The surface this binder covers, on an F-box associated domain-containing protein from Caenorhabditis remanei, is an exposed strand, the loops at either end of it and a neighboring helix. Every structure here is modeled, and every verdict on binding is a prediction from those models, not a measurement.

The target: MGNSRQTTPLKKVVYMAAAWSPCSSEDEMNYILRGCRCSSEIHIHSKAPPNFRFSGNFRQIDCLDIWYGSWVTIENLLTMDGIDIHLDNASLSNSDLNVFVRHWLSGGCSRLKLFCANTGSVDILQVLAGLRQNAVFVENRRDYTSTFGHQWTFWDGYDIKRSDGVTATVHYEPLGALVIAVWPETTYNYN

The starting minibinder, 86 residues long: SRDWLDKLGPDNIDFDDDDDDSDYYVIDLDTSDVDDAGDQVLDFINDHLDDDYEVYVGMMVFYNGKIMFIVLADGSDDPPYVFRLK

In silico complex, binder last:
């Protein structure tokens, strides 16, 4: 390289944050979730401490991946501004998931492309309670690939449409996961 | 492409490690503060790495009470740099 820093562009680092131990402390969890000024992705593979709760708003995170998500509340979820959100071992109820679907329909979580919550116990009709008259059941193979490489093949699902014309598929996976996939408007076809 | 993710993960980086003969560069930081560490890593990259890469990719790893910043140039085949917090 040359001899002058005035002519050399500064380098930058794009980060993700990862918790990979079996357990994380409360301080660690809060630091990962609140700190890290440049991290656009959070991957928590560790268990939170007993009775851990996160209060307040999530910072903007592009990809949120939580393997032990029993601490994630509907109140937490309503503050998330994510593109891909994956929660495993979650404790969200069907009523909580219904609130989240309504939140998205009303313009919340506006960057969302893929949401997956594995609660072990999803009843799609309860998740869509009060929405089924506006949901279209589609029984065709459709392939979906998220921005972060998550791949799904839908053989069926309920299509819901936001007032701005954006369509999402709400689907139940056999092991108790609710999936919401938001389609690019130009590539989606209802029938 | 996100091919770099595997290079920064536990398959290639020993997080329990005081191993001196690893295939990656190890730098011990004199801070336990994650924000200070992030600033030091950025300073190191800008002050000490004389290459044509402008963008580095990184992972802030929290493992068993330890914090490490693991970085490499986006698109590089070079080994990553592992910065271990105090």
């Amino acid at each position: 390289m040359g001899n002058s820093r005035q002519t050399t562009p500064l380098k930058k680092v794009v980060y993700m944050a990862a918790a990979w131990s079996p357990c994380s402390s409360e301080d660690e969890m809060n630091y990962i979730l609140r700190g890290c000024r440049c991290s656009s992705e959070i991957h928590i593979h560790s268990k939170a401490p007993p009775n851990f709760r996160f209060s307040g708003n999530f910072r903007q995170i592009d990809c949120l991946d939580i393997w032990y998500g029993s601490w994630v509340t509907i109140e937490n979820l309503l503050t998330m501004d994510g593109i891909d959100i994956h929660l495993d071992n979650a404790s969200l109820s069907n009523s909580d998931l219904n609130v989240f679907v309504r939140h998205w329909l009303s313009g919340g979580c506006s960057r969302l492309k893929l949401f997956c919550a594995n609660t072990g116990s999803v009843d799609i009709l309860q998740v869509l309670a009060g929405l089924r008259q506006n949901a279209v059941f589609v029984e065709n193979r459709r392939d979906y690939t998220s921005t972060f490489g998550h791949q799904w093949t839908f053989w069926d699902g309920y299509d819901i449409k936001r007032s701005d014309g954006v369509t999402a598929t709400v689907h139940y996976e056999p092991l108790g996961a609710l999936v919401i996939a938001v389609w690019p408007e130009t590539t989606y076809n209802y029938n | 492409s996100r091919d770099w993710l595997d290079k920064l993960g536990p398959d290639n980086i020993d997080f329990d490690d005081d191993d001196d003969d690893s295939d990656y560069y190890v730098i011990d930081l004199d801070t336990s503060d994650v924000d200070d560490a992030g600033d030091q890593v950025l300073d190191f990259i800008n002050d000490h790495l004389d290459d044509d890469y402008e963008v580095y990719v990184g992972m802030m790893v929290f493992y068993n009470g330890k914090i490490m910043f693991i970085v490499l140039a986006d698109g590089s085949d070079d080994p990553p740099y592992v910065f271990r917090l105090k």

The binder's second strand pairs backbone to backbone with target residues K12 to W20, with its second helix alongside. Target residues are always marked as such; all others belong to the binder. Each design is made from the current lead, initially the starting sequence, and only an improvement replaces it.

The thing to know about V34I+Y63H is that it weakens the predicted interaction. In the second helix, I34 meets target Y31 just as valine does. On the pairing strand, however, Y63 rests against target W20 and S21, and the smaller, more polar histidine keeps neither contact, making it the likelier cause.

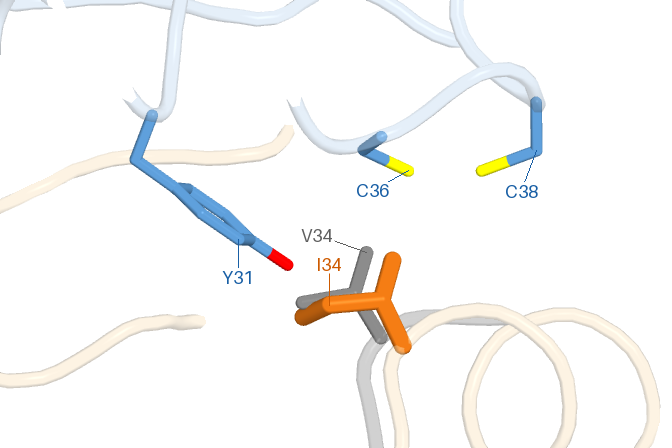
V34I near target Y31, C36 and C38, with the old binder laid onto the new pose, the old side chain gray, the new one orange and the target blue. Only one of the repeated predictions is pictured each time, with dashes for its possible hydrogen bonds; some don't hold up in repeat predictions, and the text doesn't count them.

Computed against the current lead, E54Q+F62L is negative for binding. Both positions keep their backbone hydrogen bonds. But the F62 ring reaches from the strand to Y31 and I32 on the target helix, and leucine loses both, which suggests that reach matters here.

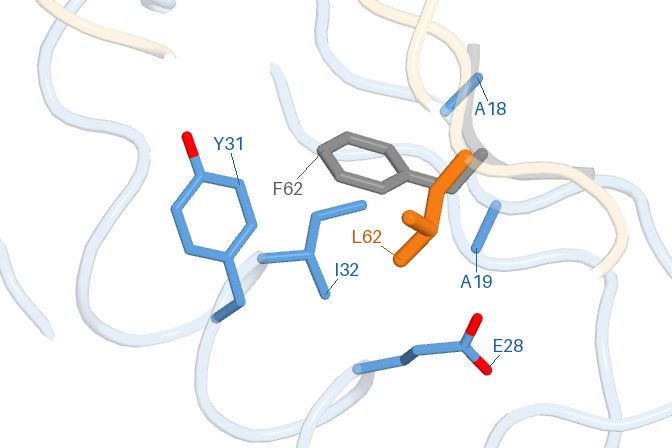
F62L with target A18, A19, E28, Y31 and I32.

According to the prediction, the G58V variant binds better than the current lead. Glycine offers only backbone bonds to target V14 and M16; valine keeps them and adds side-chain contact with target V13 and Y15. It probably helps both by covering nonpolar surface and by favoring strand geometry. The swap is carried forward.

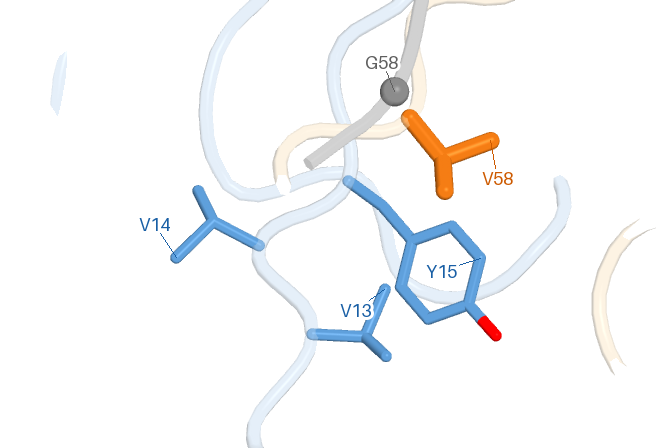
G58V beside target V13, V14 and Y15.

After D17G+G38I, the binder is expected to hold on more tightly than the current lead does. The contacts don't explain it: loop position 17 has no lasting target contact either way, and helix position 38 gives up a backbone hydrogen bond to target R37. Both swaps stay.

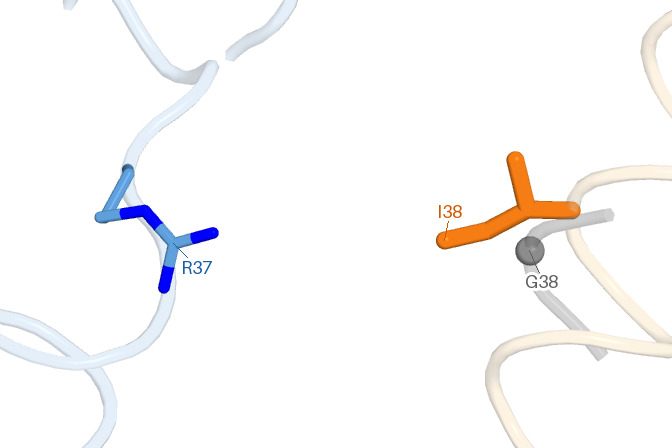
G38I and target R37.

The R2K+L42F variant is one to drop, with far worse predicted binding. Near the binder's N terminus, R2 forms a salt bridge with target E41 and lies against target F148; lysine, despite its equal charge, loses the bridge and only grazes the ring. F42 retains leucine's contact with target V13, so suspicion falls mainly on R2K.

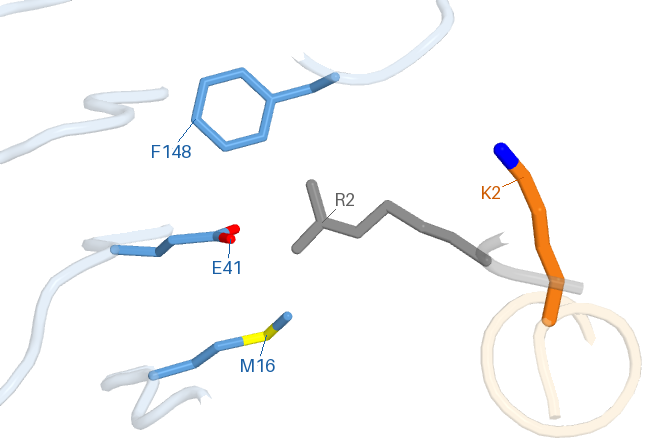
R2K with target M16, E41 and F148.

What matters about L8A+F15Y is that it weakens the modeled interaction. In its loop, Y15 still touches target W20, but shortening L8 in the first helix nearly removes its contact with that ring, and Y63 and I70 lose theirs. Poorer cover for the tryptophan is a plausible cause.

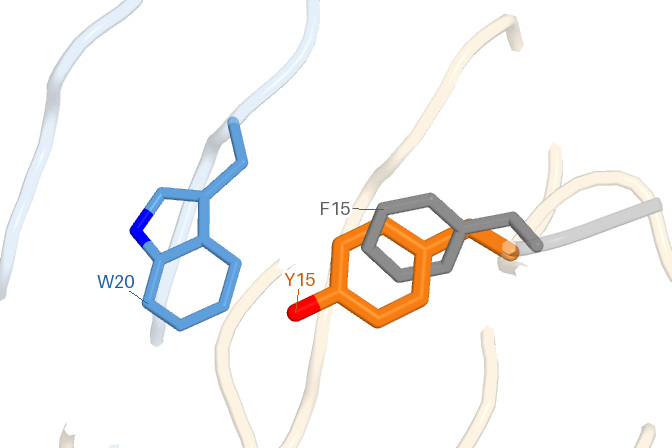
Binder swap F15Y beside target W20.

Set against the current lead, L42E+L49Q computes as flat for binding. Helix position 42 trades nonpolar contact with target V13 for a hydrogen bond to target Y15, while loop position 49 only brushes target K11 either way. Neither swap is kept.

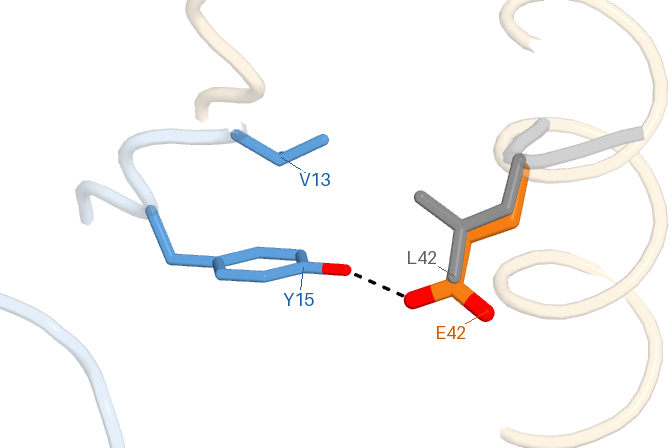
L42E with target V13 and Y15.

The prediction has V57I+M60L binding no differently from the current lead. Both strand swaps conserve hydrophobic character. I57 still sits against target M16, and L60 keeps the backbone pairing and the contact with target Y31 while adding target A17, to no evident benefit.

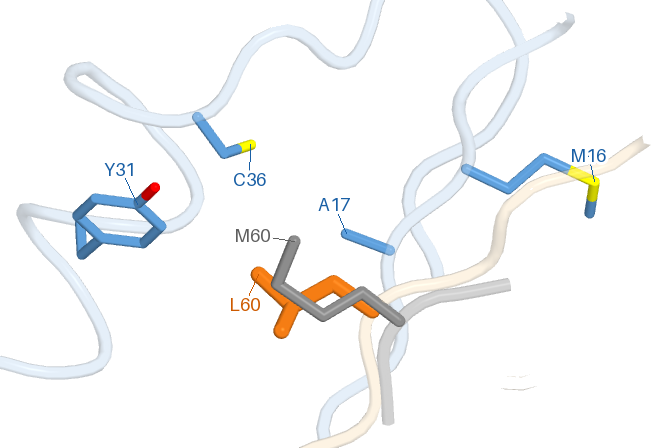
M60L among target M16, A17, Y31 and C36.

After G9S+M60E, the modeled binder holds on more loosely than the current lead does. Loop position 9 remains at the fringe of target W20. E60 replaces methionine's nonpolar contact with hydrogen bonds to target Y15 and Y31, which may not repay the cost of taking a charge out of water.

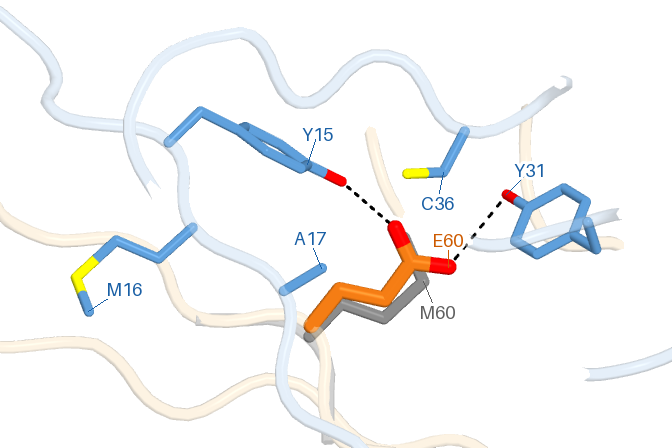
M60E among target Y15, M16, A17, Y31 and C36.

The P10L+M59Y variant is set aside, as it is predicted to bind far worse. From the strand, M59 spans target M16, A18 and W20, whereas the stiffer tyrosine keeps only the first. The loop also loses proline's contact with target W20, and the salt bridge from R2 to target E41 disappears. Either swap could be responsible.

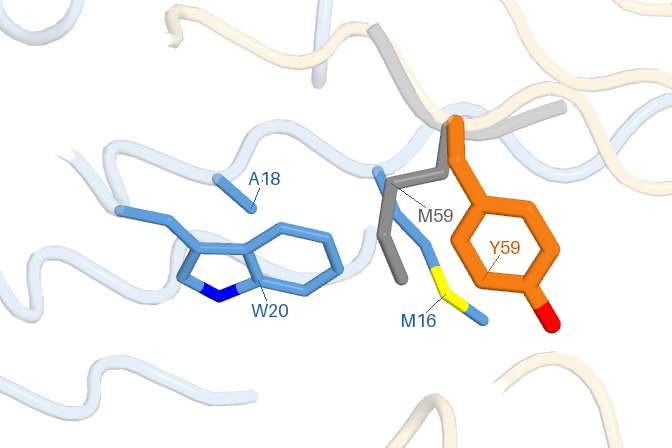
M59Y with target M16, A18 and W20.

The thing to know about L49M+V58L is that it strengthens the predicted interaction. Position 49 goes from brushing target K11 to making a backbone hydrogen bond with it. L58 stays on target Y15 but leaves target V13, while L42 gains contact with that tyrosine and D35 forms a salt bridge with target R37. The credit can't be divided, and the pair becomes the current lead.

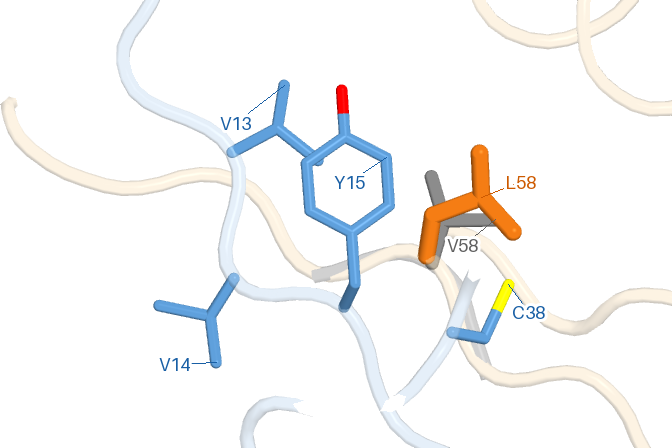
V58L with target V13, V14, Y15 and C38.

Computed against this new lead, E54D is flat for binding. The loop side chain shortens but keeps its charge, and it hardly reaches target K12 in either form, so there is presumably little to gain or lose.

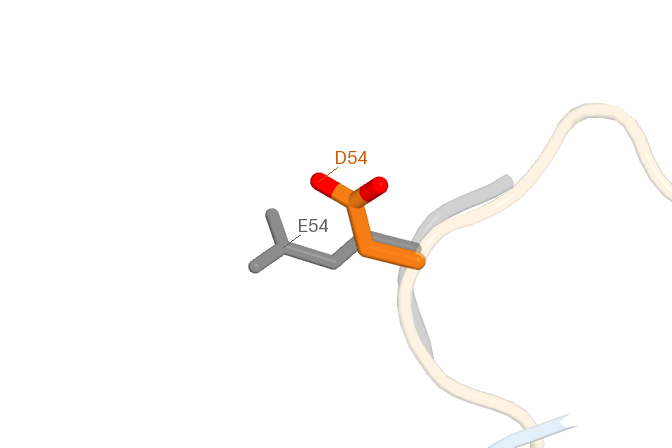
E54D, with no target residue close enough to draw.

According to the prediction, L58V+M60E binds worse than the current lead. V58 recovers contact with target V13, while position 60 leaves target C36 and C38 and hydrogen-bonds to target Y31. Glutamate here has now featured in two setbacks, consistent with a site that prefers nonpolar side chains, though undoing L58 may contribute.

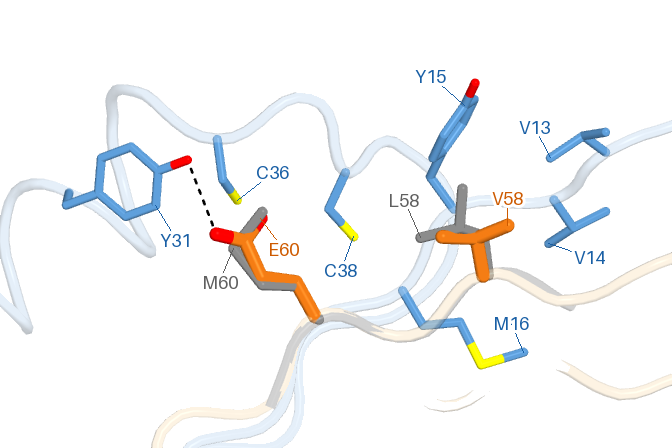
L58V+M60E with target residues including V13, Y15, Y31, C36 and C38.

After N46E, the binder is expected to hold on about as tightly as the current lead does. This helix residue keeps its hydrogen bonds with target K11 and now also leans on target L10 and K11. The added charge forms no salt bridge with the lysine, and the swap is not kept.

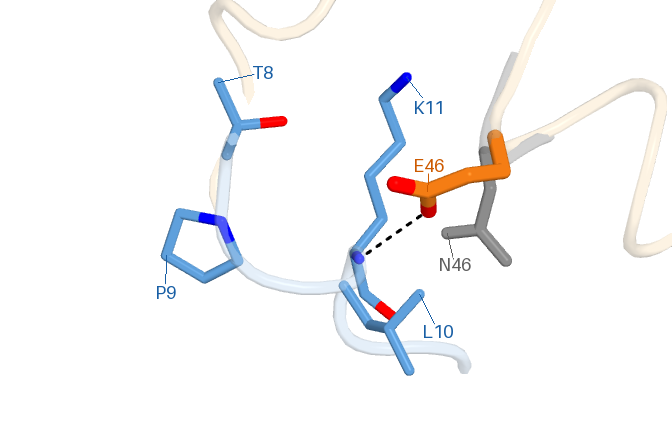
N46E beside target T8, P9, L10 and K11.

The L58Y+V61Y variant is a discard, with far worse computed binding. Y58 still meets target Y15, and Y61 adds target A18 to valine's contact with target W20. Elsewhere, though, F15, L42 and I45 lose nonpolar contacts with target W20, V13 and K11, respectively. Two large rings on the pairing strand may crowd their neighbors away.

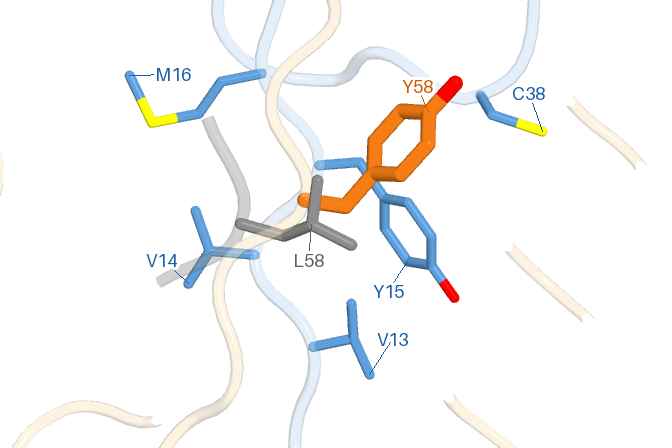
L58Y with target V13, V14, Y15, M16 and C38.

What matters about L8Q+E54L is that it weakens the modeled interaction. Q8 loses leucine's faint contact with target W20, position 54 stays marginal to target K12, and I45 loses contacts with target K11 and V13. Both designs that replace L8 fare worse, hinting at a supporting role, but neither isolates it.

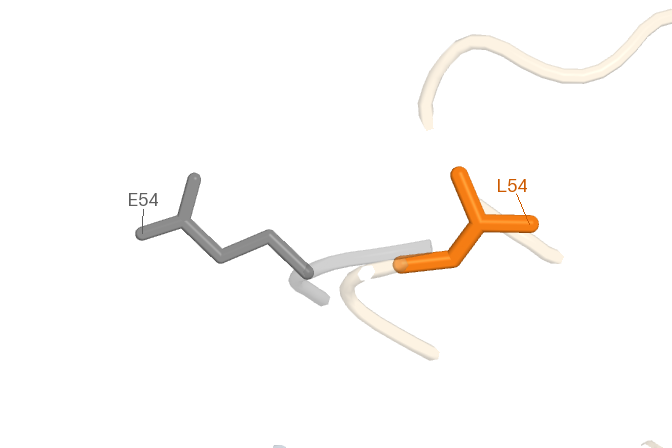
E54L, with no target residue near enough to show.

Set against the current lead, L42A computes as flat for binding. Alanine gives up target V13 and scarcely reaches target Y15, both of which leucine contacts. Together with the earlier glutamate design, this suggests that leucine is dispensable here. The current lead stands.

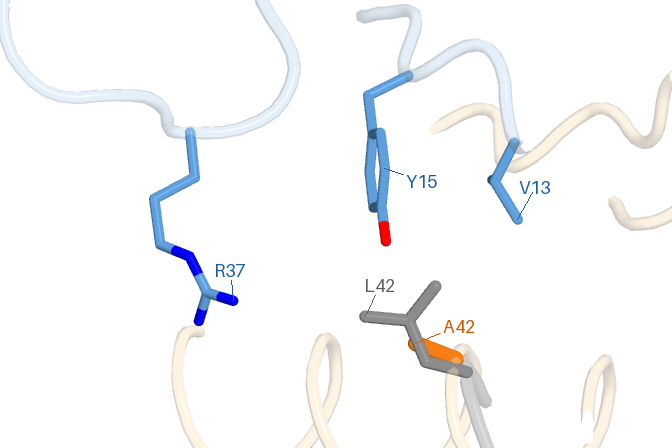
L42A with target V13, Y15 and R37.

The best design overall is therefore the one produced by L49M+V58L, which differs from the start by D17G+G38I+L49M+G58L. It is predicted to bind far better than the starting binder, and its interface is modeled with confidence.

Its sequence: SRDWLDKLGPDNIDFDGDDDDSDYYVIDLDTSDVDDAIDQVLDFINDHMDDDYEVYVLMMVFYNGKIMFIVLADGSDDPPYVFRLK

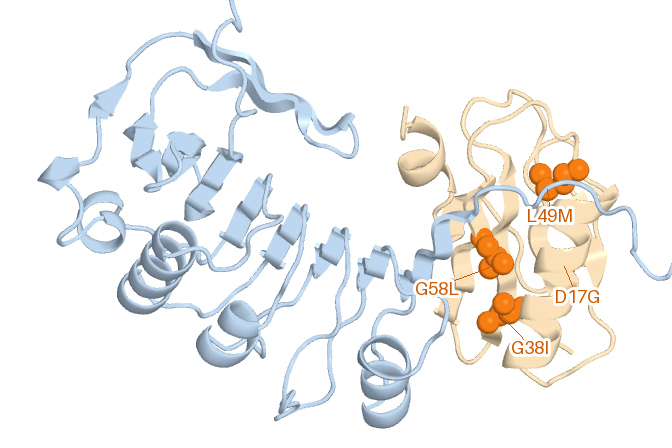
The final complex, with the target pale blue, the binder pale orange and side chains that differ from the start as orange spheres.

Against this target, the predictions favor a binder strand whose residues 56, 58, 60 and 62 pair with the target backbone. Position 58 wants a medium aliphatic side chain, valine or leucine, over target Y15; replacing glycine there is the only gain traced to a single swap. Position 60 suits methionine or leucine, and position 62 appears to need phenylalanine's reach to the target helix. The favored designs surround target W20 with P10, F15, M59, V61 and Y63, keep L8 nearby, and retain arginine at position 2 for target E41 and F148. In the best model, D35 and D39 also form salt bridges with target R37, I38 rests against it, and residues 45, 46 and 49 hydrogen-bond to target K11.

Positions 42 and 46 tolerate some change, as does 54 if it stays acidic, without predicted reward. The things to avoid, all inferred from paired swaps, are glutamate at 60, smaller side chains at 62 or 63, lysine at 2, tyrosines at 58 and 61 together, and changes that strip contacts from target W20.